A lone cysteine, the only one in the chain, lies among the loops that form the binding site on this target, an ErfK/YbiS/YcfS/YnhG family protein from Cyanophyceae. The binder is a 71-residue minibinder. All structures and binding outcomes here are computed, and none has been measured.

Target sequence: MNWRPITGLTLFFWWLTLTPAMAQVWLELILSQRRVQVWQDNRVVRTYPVAVGKPGWETPQGDFVVDVKVKDPVWQSFTSSKQIPAGHPSNPLGRHWIGFWSDGVDEIGFHGTPHPETVGKAISHGCVRMYPKDVAELFNLVELGTPVRVRR

Starting binder: EKLVITSRVDREELRELMRMIDDFRRENEGKDILLTVKVYKEPDYYRVGGHFLRVPEEFKDKLDKFFGSLI

Predicted structure:
């Protein structure tokens, strides 16, 4: 008994098991402009002002990935064994950490700040400071493995 | 409480840190406080370590804010 070619119902079934690729984002950090851009589908969908590393402490250039995300990061006190909770004035990270670079000693990422007046300046030891609202939004847009390109 | 810090600073940051420490020492002269600071020169920065014993929490907070402001 010869069977005819598979009907549109069969094609519809196979099509339903092939979910569209989720829209992927990647980040372009432009150090000379003190901006980070979120790219999706070959267009910029967000732009945020940032603080970056100061002269002598430049944010590393290159191609990286988001390799850690932490909400409400705890900061280790410099002067004690105590940990400083997120939201405390002495916690420099604010409420979000998005890491993309480490050399085994130092770590660099996007984070909040208790000092929003510094956003837009080349003033840090290499980390990327963002307004609390902006880093909260960026945290929800990125995932582990999100590409991060850092250039001048 | 005996405390040890280690951090990386440039020359200008080191000068500000040392001013903070010198001011603290003057304001607390004669008190039973141990504040030892060691500075190690590296090719591109200074590494700072120290021990703090019976240092008031207010000054520890000031130091934590200083080092946090560098990140």

At the start, binder D64 hydrogen-bonds to the target's S77–T79 loop, with binder I5, K60, L63 and F67 packed around it. Binder R8, D10, E13 and Y45 meet a patch formed by target K54, W57, D106 and H125, while the binder's C-terminus reaches target P92, H125 and R129. Each variant is made from the best design so far, called the parent sequence, and compared with it. Mutations always refer to the binder.

## Variant 1

The I5L/E57I/D64S/S69Q variant's predicted engagement with the target fades sharply. No reliable complex emerges, so only the old contacts offer clues. Binder D64 bonds to target S77 and T79 and to the backbone of F78 and T79. A short, neutral serine probably cannot sustain that network, though the other mutations may share the blame.

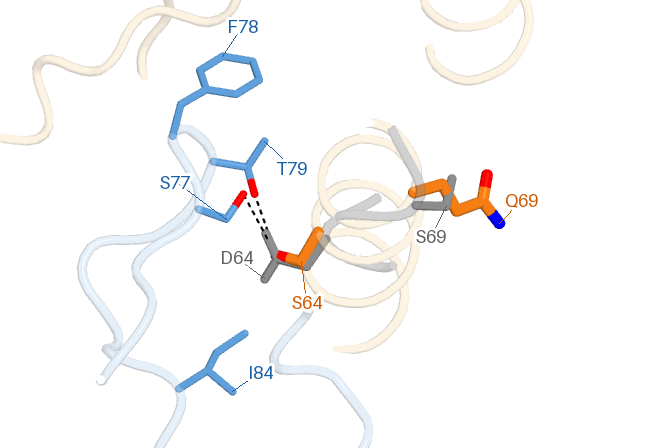
D64S and S69Q near target S77, F78, T79 and I84, with old side chains in gray, new ones in orange and target residues in blue. Each close-up shows one of several predicted models, with close polar atoms joined by dashes; the text follows the consensus of the predictions, so the two can differ.

## Variant 2

Carrying S7Q/R47L/G49E/L70M, the binder improves on the parent sequence in predicted binding. In strand 1, the longer Q7 rests against target F78, which serine only grazed. M70 keeps leucine's packing and backbone hydrogen bond with target H125, while positions 47 and 49 stay off the interface. Binder I71 also gains contacts with target F78 and H111. Fuller coverage of that phenylalanine may explain the gain, but no mutation is tested alone. All four carry forward.

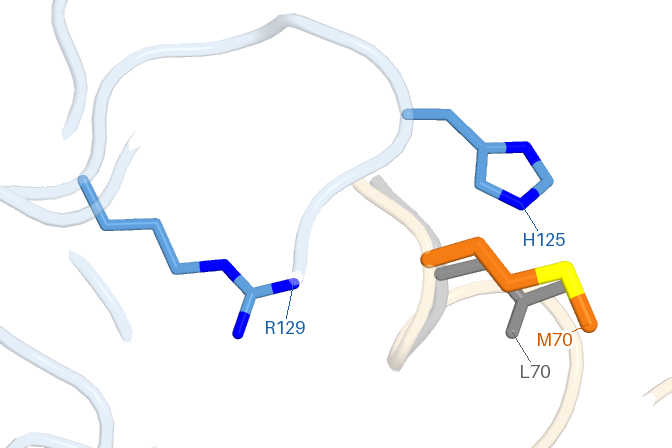
L70M beside target H125 and R129.

## Variant 3

The binder with Q7K/R8F/F52M/S69L is predicted to fall far short of the parent sequence, and its placement is uncertain. Binder R8 had lain against target W57 and formed a salt bridge with target D106. Phenylalanine could pack against a tryptophan but cannot pair with a carboxylate, which is one plausible cost.

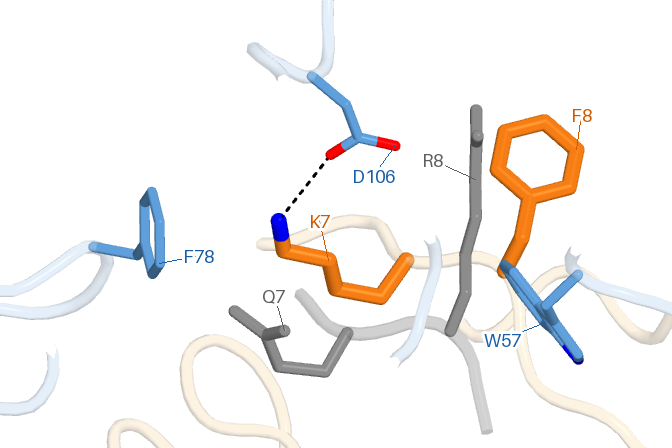
R8F and Q7K with target W57, F78 and D106.

## Variant 4

The D10M/E13I/K60F/F67Y variant's engagement is expected to weaken greatly, with no dependable bound structure. In the parent sequence, D10 and E13 both form salt bridges with target K54. Making both hydrophobic removes the lysine's charged partners, which probably contributes to the loss.

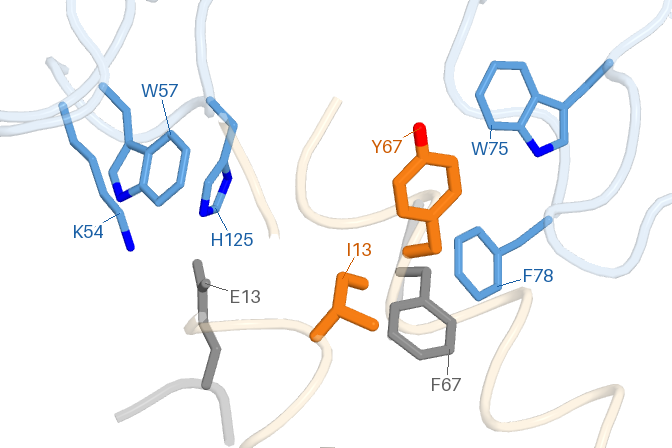
F67Y and E13I with target K54, W57, W75, F78 and H125.

## Variant 5

Carrying E1Q/I5G/D44G/M70L, the binder is essentially unchanged in predicted binding. G5 gives up packing against target F78 and T79 but gains a backbone hydrogen bond to F78, a possible compensation. L70 holds target H125 as methionine did, suggesting that either side chain serves. Q1 and G44 make no lasting contact. The parent sequence stays.

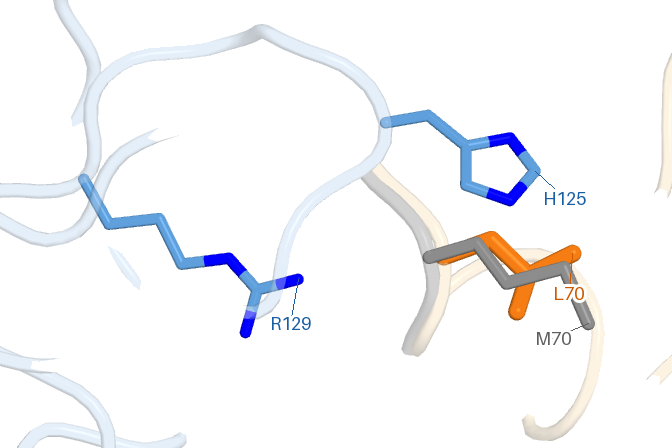
M70L next to target H125 and R129.

## Variant 6

The binder with L3F/R8I/D64F/I71M is predicted to underperform the parent sequence by a wide margin. It finds no convincing position on the target. Isoleucine cannot replace binder R8's salt bridge, nor phenylalanine D64's side-chain hydrogen bonds, so separate polar attachments are probably lost together.

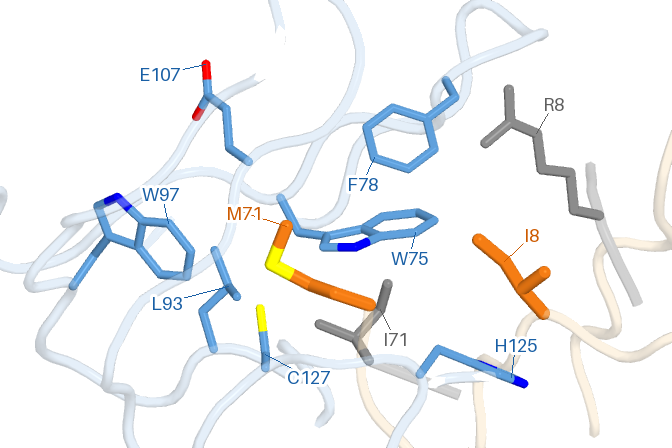
I71M and R8I, with target residues including W75, F78, L93 and C127.

## Variant 7

The E1L/I5F/E13D/M70I variant's computed engagement drops steeply, leaving no trustworthy new contacts to inspect. E13D keeps the charge but shortens a side chain that reaches both target K54 and H125, while I5F may crowd target F78 and T79. Either could matter, as could a β-branched residue at the end of helix 2.

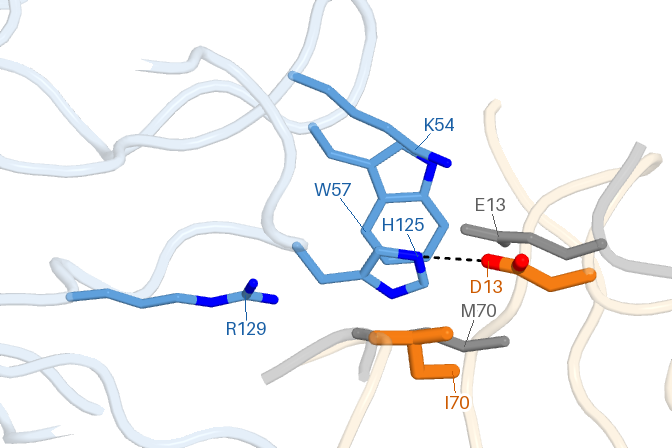
M70I and E13D with target K54, W57, H125 and R129.

## Variant 8

Carrying K60Q/D64K/G68F/I71F, the binder is severely impaired in predicted binding. F68 spreads over target W75, I84, S90 and P92, and F71 keeps contact with W75 and P92. However, the binder shifts, Q60 and K64 let go of the target's S77–T79 loop, and binder D10 loses target K54. The added aromatic packing apparently cannot repay those losses.

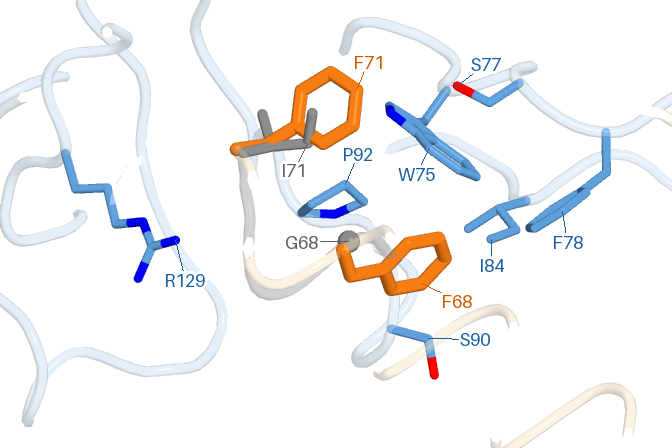
I71F and G68F among target W75, F78, I84, S90, P92 and R129.

## Variant 9

The binder with R8K/F52Y/D64S/F67L is expected to bind less well than the parent sequence. S64 retains only a hydrogen bond to target S77, and K8, though still positive, loses the salt bridge to target D106. L67 still covers target F78, so the thinner polar network seems the likelier cause. Matching a residue's charge does not guarantee its contacts.

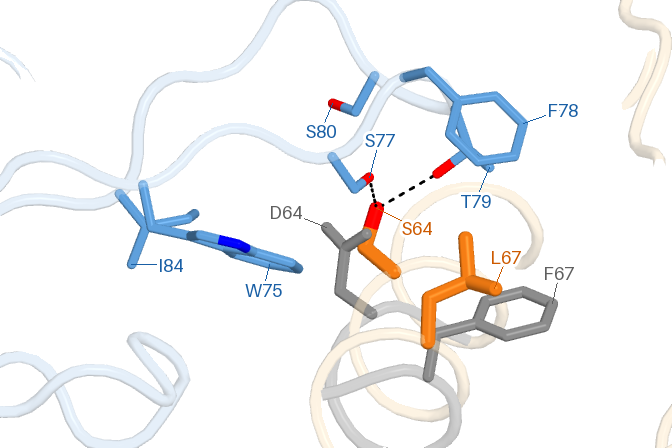
D64S and F67L beside target W75, S77, F78, T79, S80 and I84.

## Variant 10

The V9I/D10E/E57N/K60Y variant's modelled engagement declines. I9 remains peripheral, and E10 preserves the salt bridge to target K54. The damage more plausibly lies in helix 2, where N57 loses the salt bridge to target K82, Y60 leaves target T79, and the unchanged D64 loses its bonds to the target backbone.

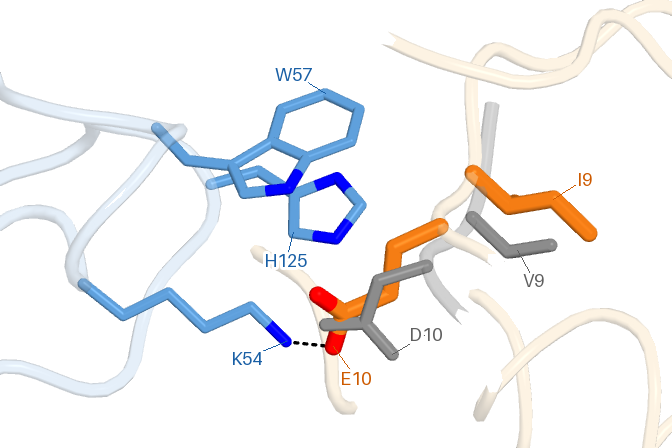
D10E and V9I near target K54, W57 and H125.

## Variant 11

Carrying R8F/D10E/Y45L/F52I, the binder is much weaker in predicted binding and cannot be placed with confidence. Binder R8 and Y45 both lie against target W57 in the parent sequence. Replacing them together may disturb that packing, besides removing the charge that pairs with target D106.

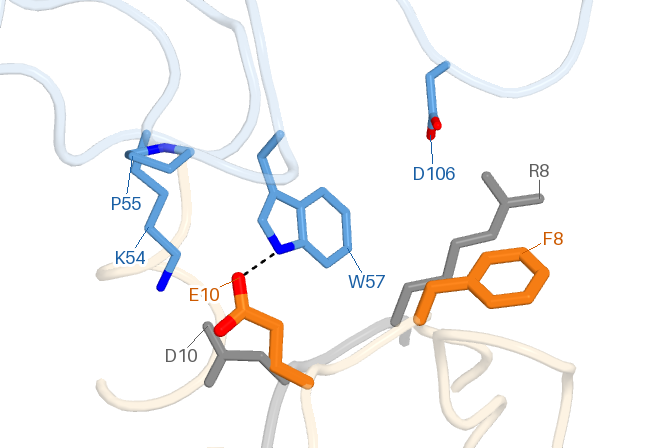
R8F and D10E near target K54, P55, W57 and D106.

## Variant 12

The binder with L3V/I5V/E42K/F52L is predicted to outbind the parent sequence. Both valines keep target T79, although V3 gives up target S80 and V5, in this structure, target F78. L52 now settles against that threonine, which phenylalanine only brushed, while K42 stays off the interface. Valine suits β-strands, and the smaller side chains may together fit the target loop better. This variant becomes the parent sequence.

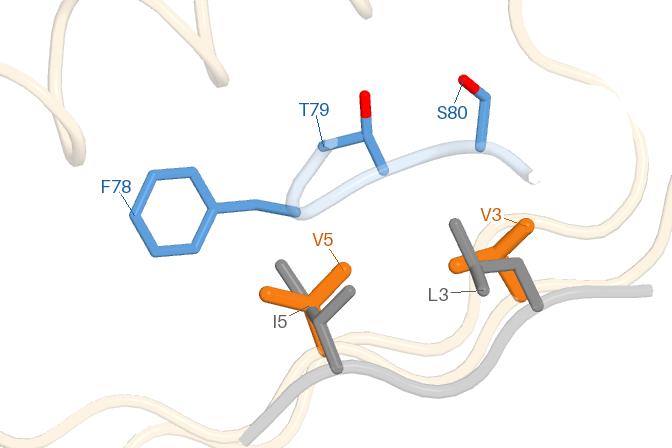
L3V and I5V beside target F78, T79 and S80.

## Variant 13

The E16R/G50I/L53E/G68A variant's predicted engagement intensifies. A68 sets a methyl group against target P92, which glycine scarcely reached, and alanine generally favors a helix. The other new residues make no lasting target contact, but they could act through the fold, so G68A cannot take sole credit. All four mutations are kept.

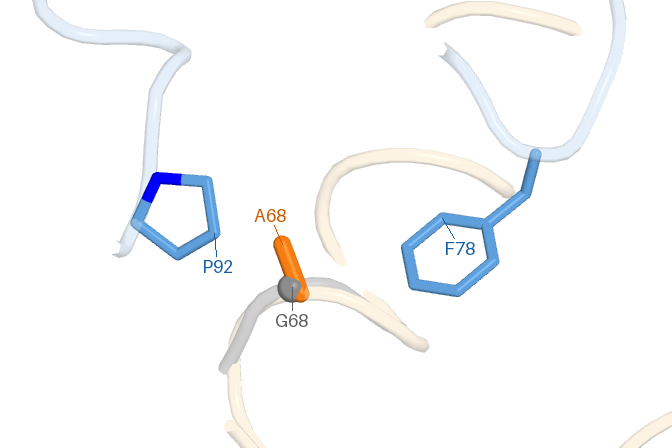
G68A near target F78 and P92.

## Variant 14

Carrying D10K/E57F/M70Q/I71Y, the binder is strongly impaired in computed binding. Q70 preserves the contacts with target H125, and Y71 reaches the target's cysteine, C127, while leaving F78. K10 finds the backbone of target G56, but the salt bridges from positions 10 and 57 to target K54 and K82 are gone. Losing those charge pairs probably outweighs the new contacts.

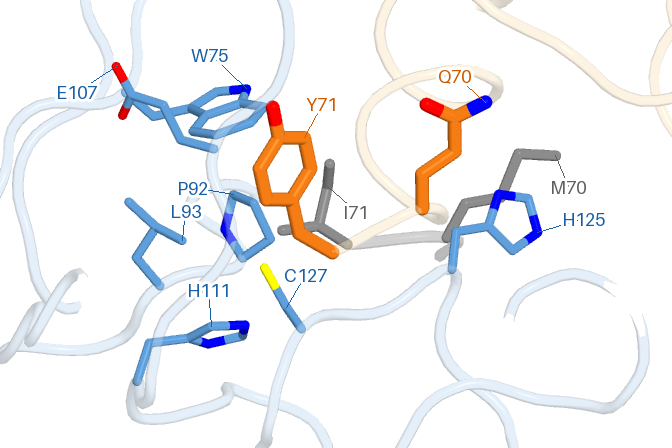
I71Y and M70Q among target W75, P92, H111, H125 and C127.

## Variant 15

The binder with E13H/E57I/M70E/I71G is predicted to trail far behind the parent sequence, with no reliable bound arrangement. The mutations remove acids that pair with target K54 and K82, along with the side chain that covers target W75, F78 and P92. Their separate costs cannot be resolved.

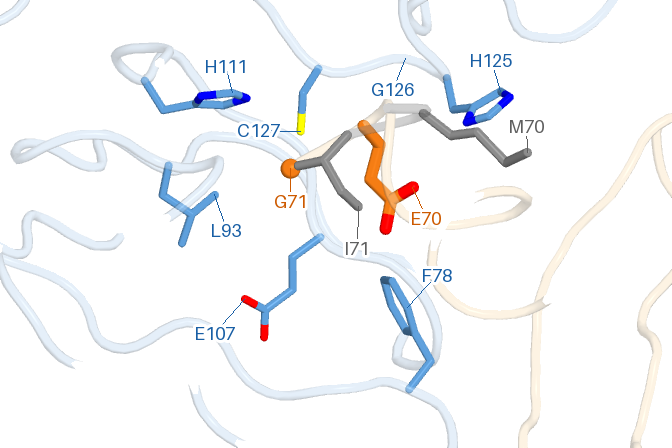
I71G and M70E near target F78, L93, H111, H125 and C127.

## Variant 16

The R8Q/D10E/E57S/F67Y variant's engagement is expected to fade. E10 still pairs with target K54, and Y67 still rests on target F78. Neutral Q8 and S57, however, lose the salt bridges to target D106 and K82, and binder D64 loses its bond to the backbone of target T79. These polar losses offer a reasonable explanation.

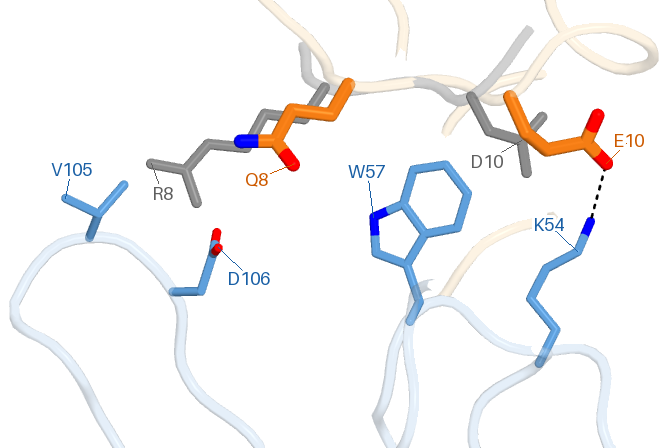
D10E and R8Q with target K54, W57, V105 and D106.

## Variant 17

Carrying V5L/V9S/E13I/M70L, the binder suffers a large loss in predicted binding. I13 lies against target W57 and H125 but cannot make glutamate's salt bridge to K54 or hydrogen bond to H125. L70 keeps its contacts and position 9 is marginal, making E13I the leading suspect, although L5 also loses target T79. The parent sequence is retained.

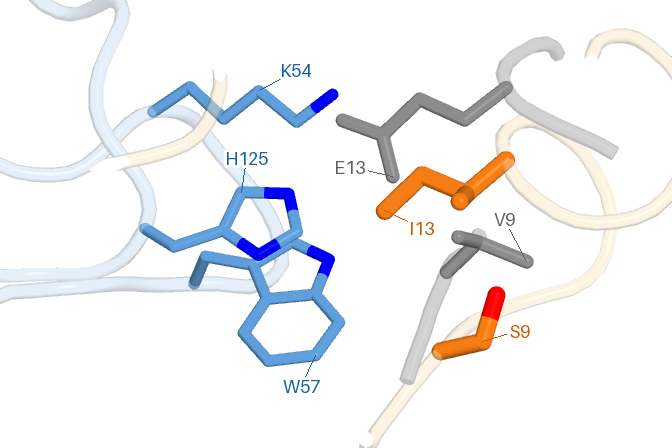
E13I and V9S near target K54, W57 and H125.

## The resulting design

The best design is variant 13, which also carries the mutations of variants 2 and 12. It is predicted to bind far better than the starting binder, and its interface is modelled with confidence.

Final binder: EKVVVTQRVDREELRRLMRMIDDFRRENEGKDILLTVKVYKKPDYYLVEIHLERVPEEFKDKLDKFFASMI

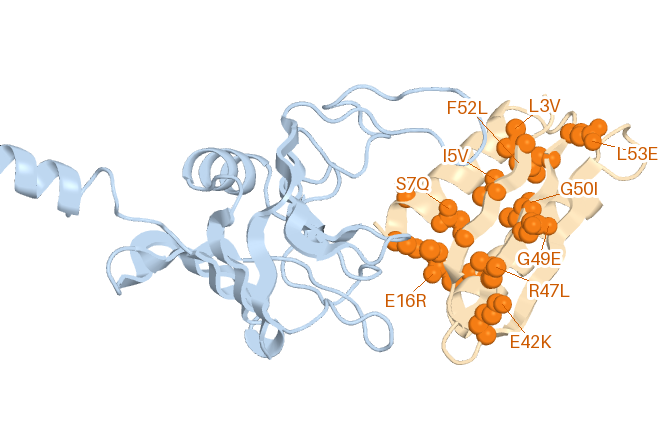
The final complex, with the target in pale blue, the binder in pale orange and side chains that differ from the start as orange spheres.

## What this target wants

At the target's S77–T79 loop, the predictions favor an aspartate at binder position 64, where a carboxylate can accept hydrogen bonds from both hydroxyls and backbone. Around it they favor moderate hydrophobic side chains (V3, V5, L52 and L63), with K60 against target T79 and Q7 and F67 against target F78.

They also favor matching the target's charges. Binder D10 and E13 pair with target K54, binder E57 and D61 with target K82, and binder R8 with target D106. That arginine also joins binder Y45 against target W57.

At the C-terminus, the preferred design puts a small A68 on target P92 and an aliphatic I71 among target W75, F78 and P92. Binder positions 69 to 71 hydrogen-bond through their backbone to target H125 and R129, and either methionine or leucine appears acceptable at 70.

The predictions argue against exchanging the polar contacts for hydrophobic bulk, reversing their charges, or assuming that a similar side chain will do. Every variant that alters binder R8, D10, E13, E57, D64, F67, S69 or I71 is predicted to bind less well, though always with other mutations present. The favored course is to keep those residues and make modest packing adjustments around them.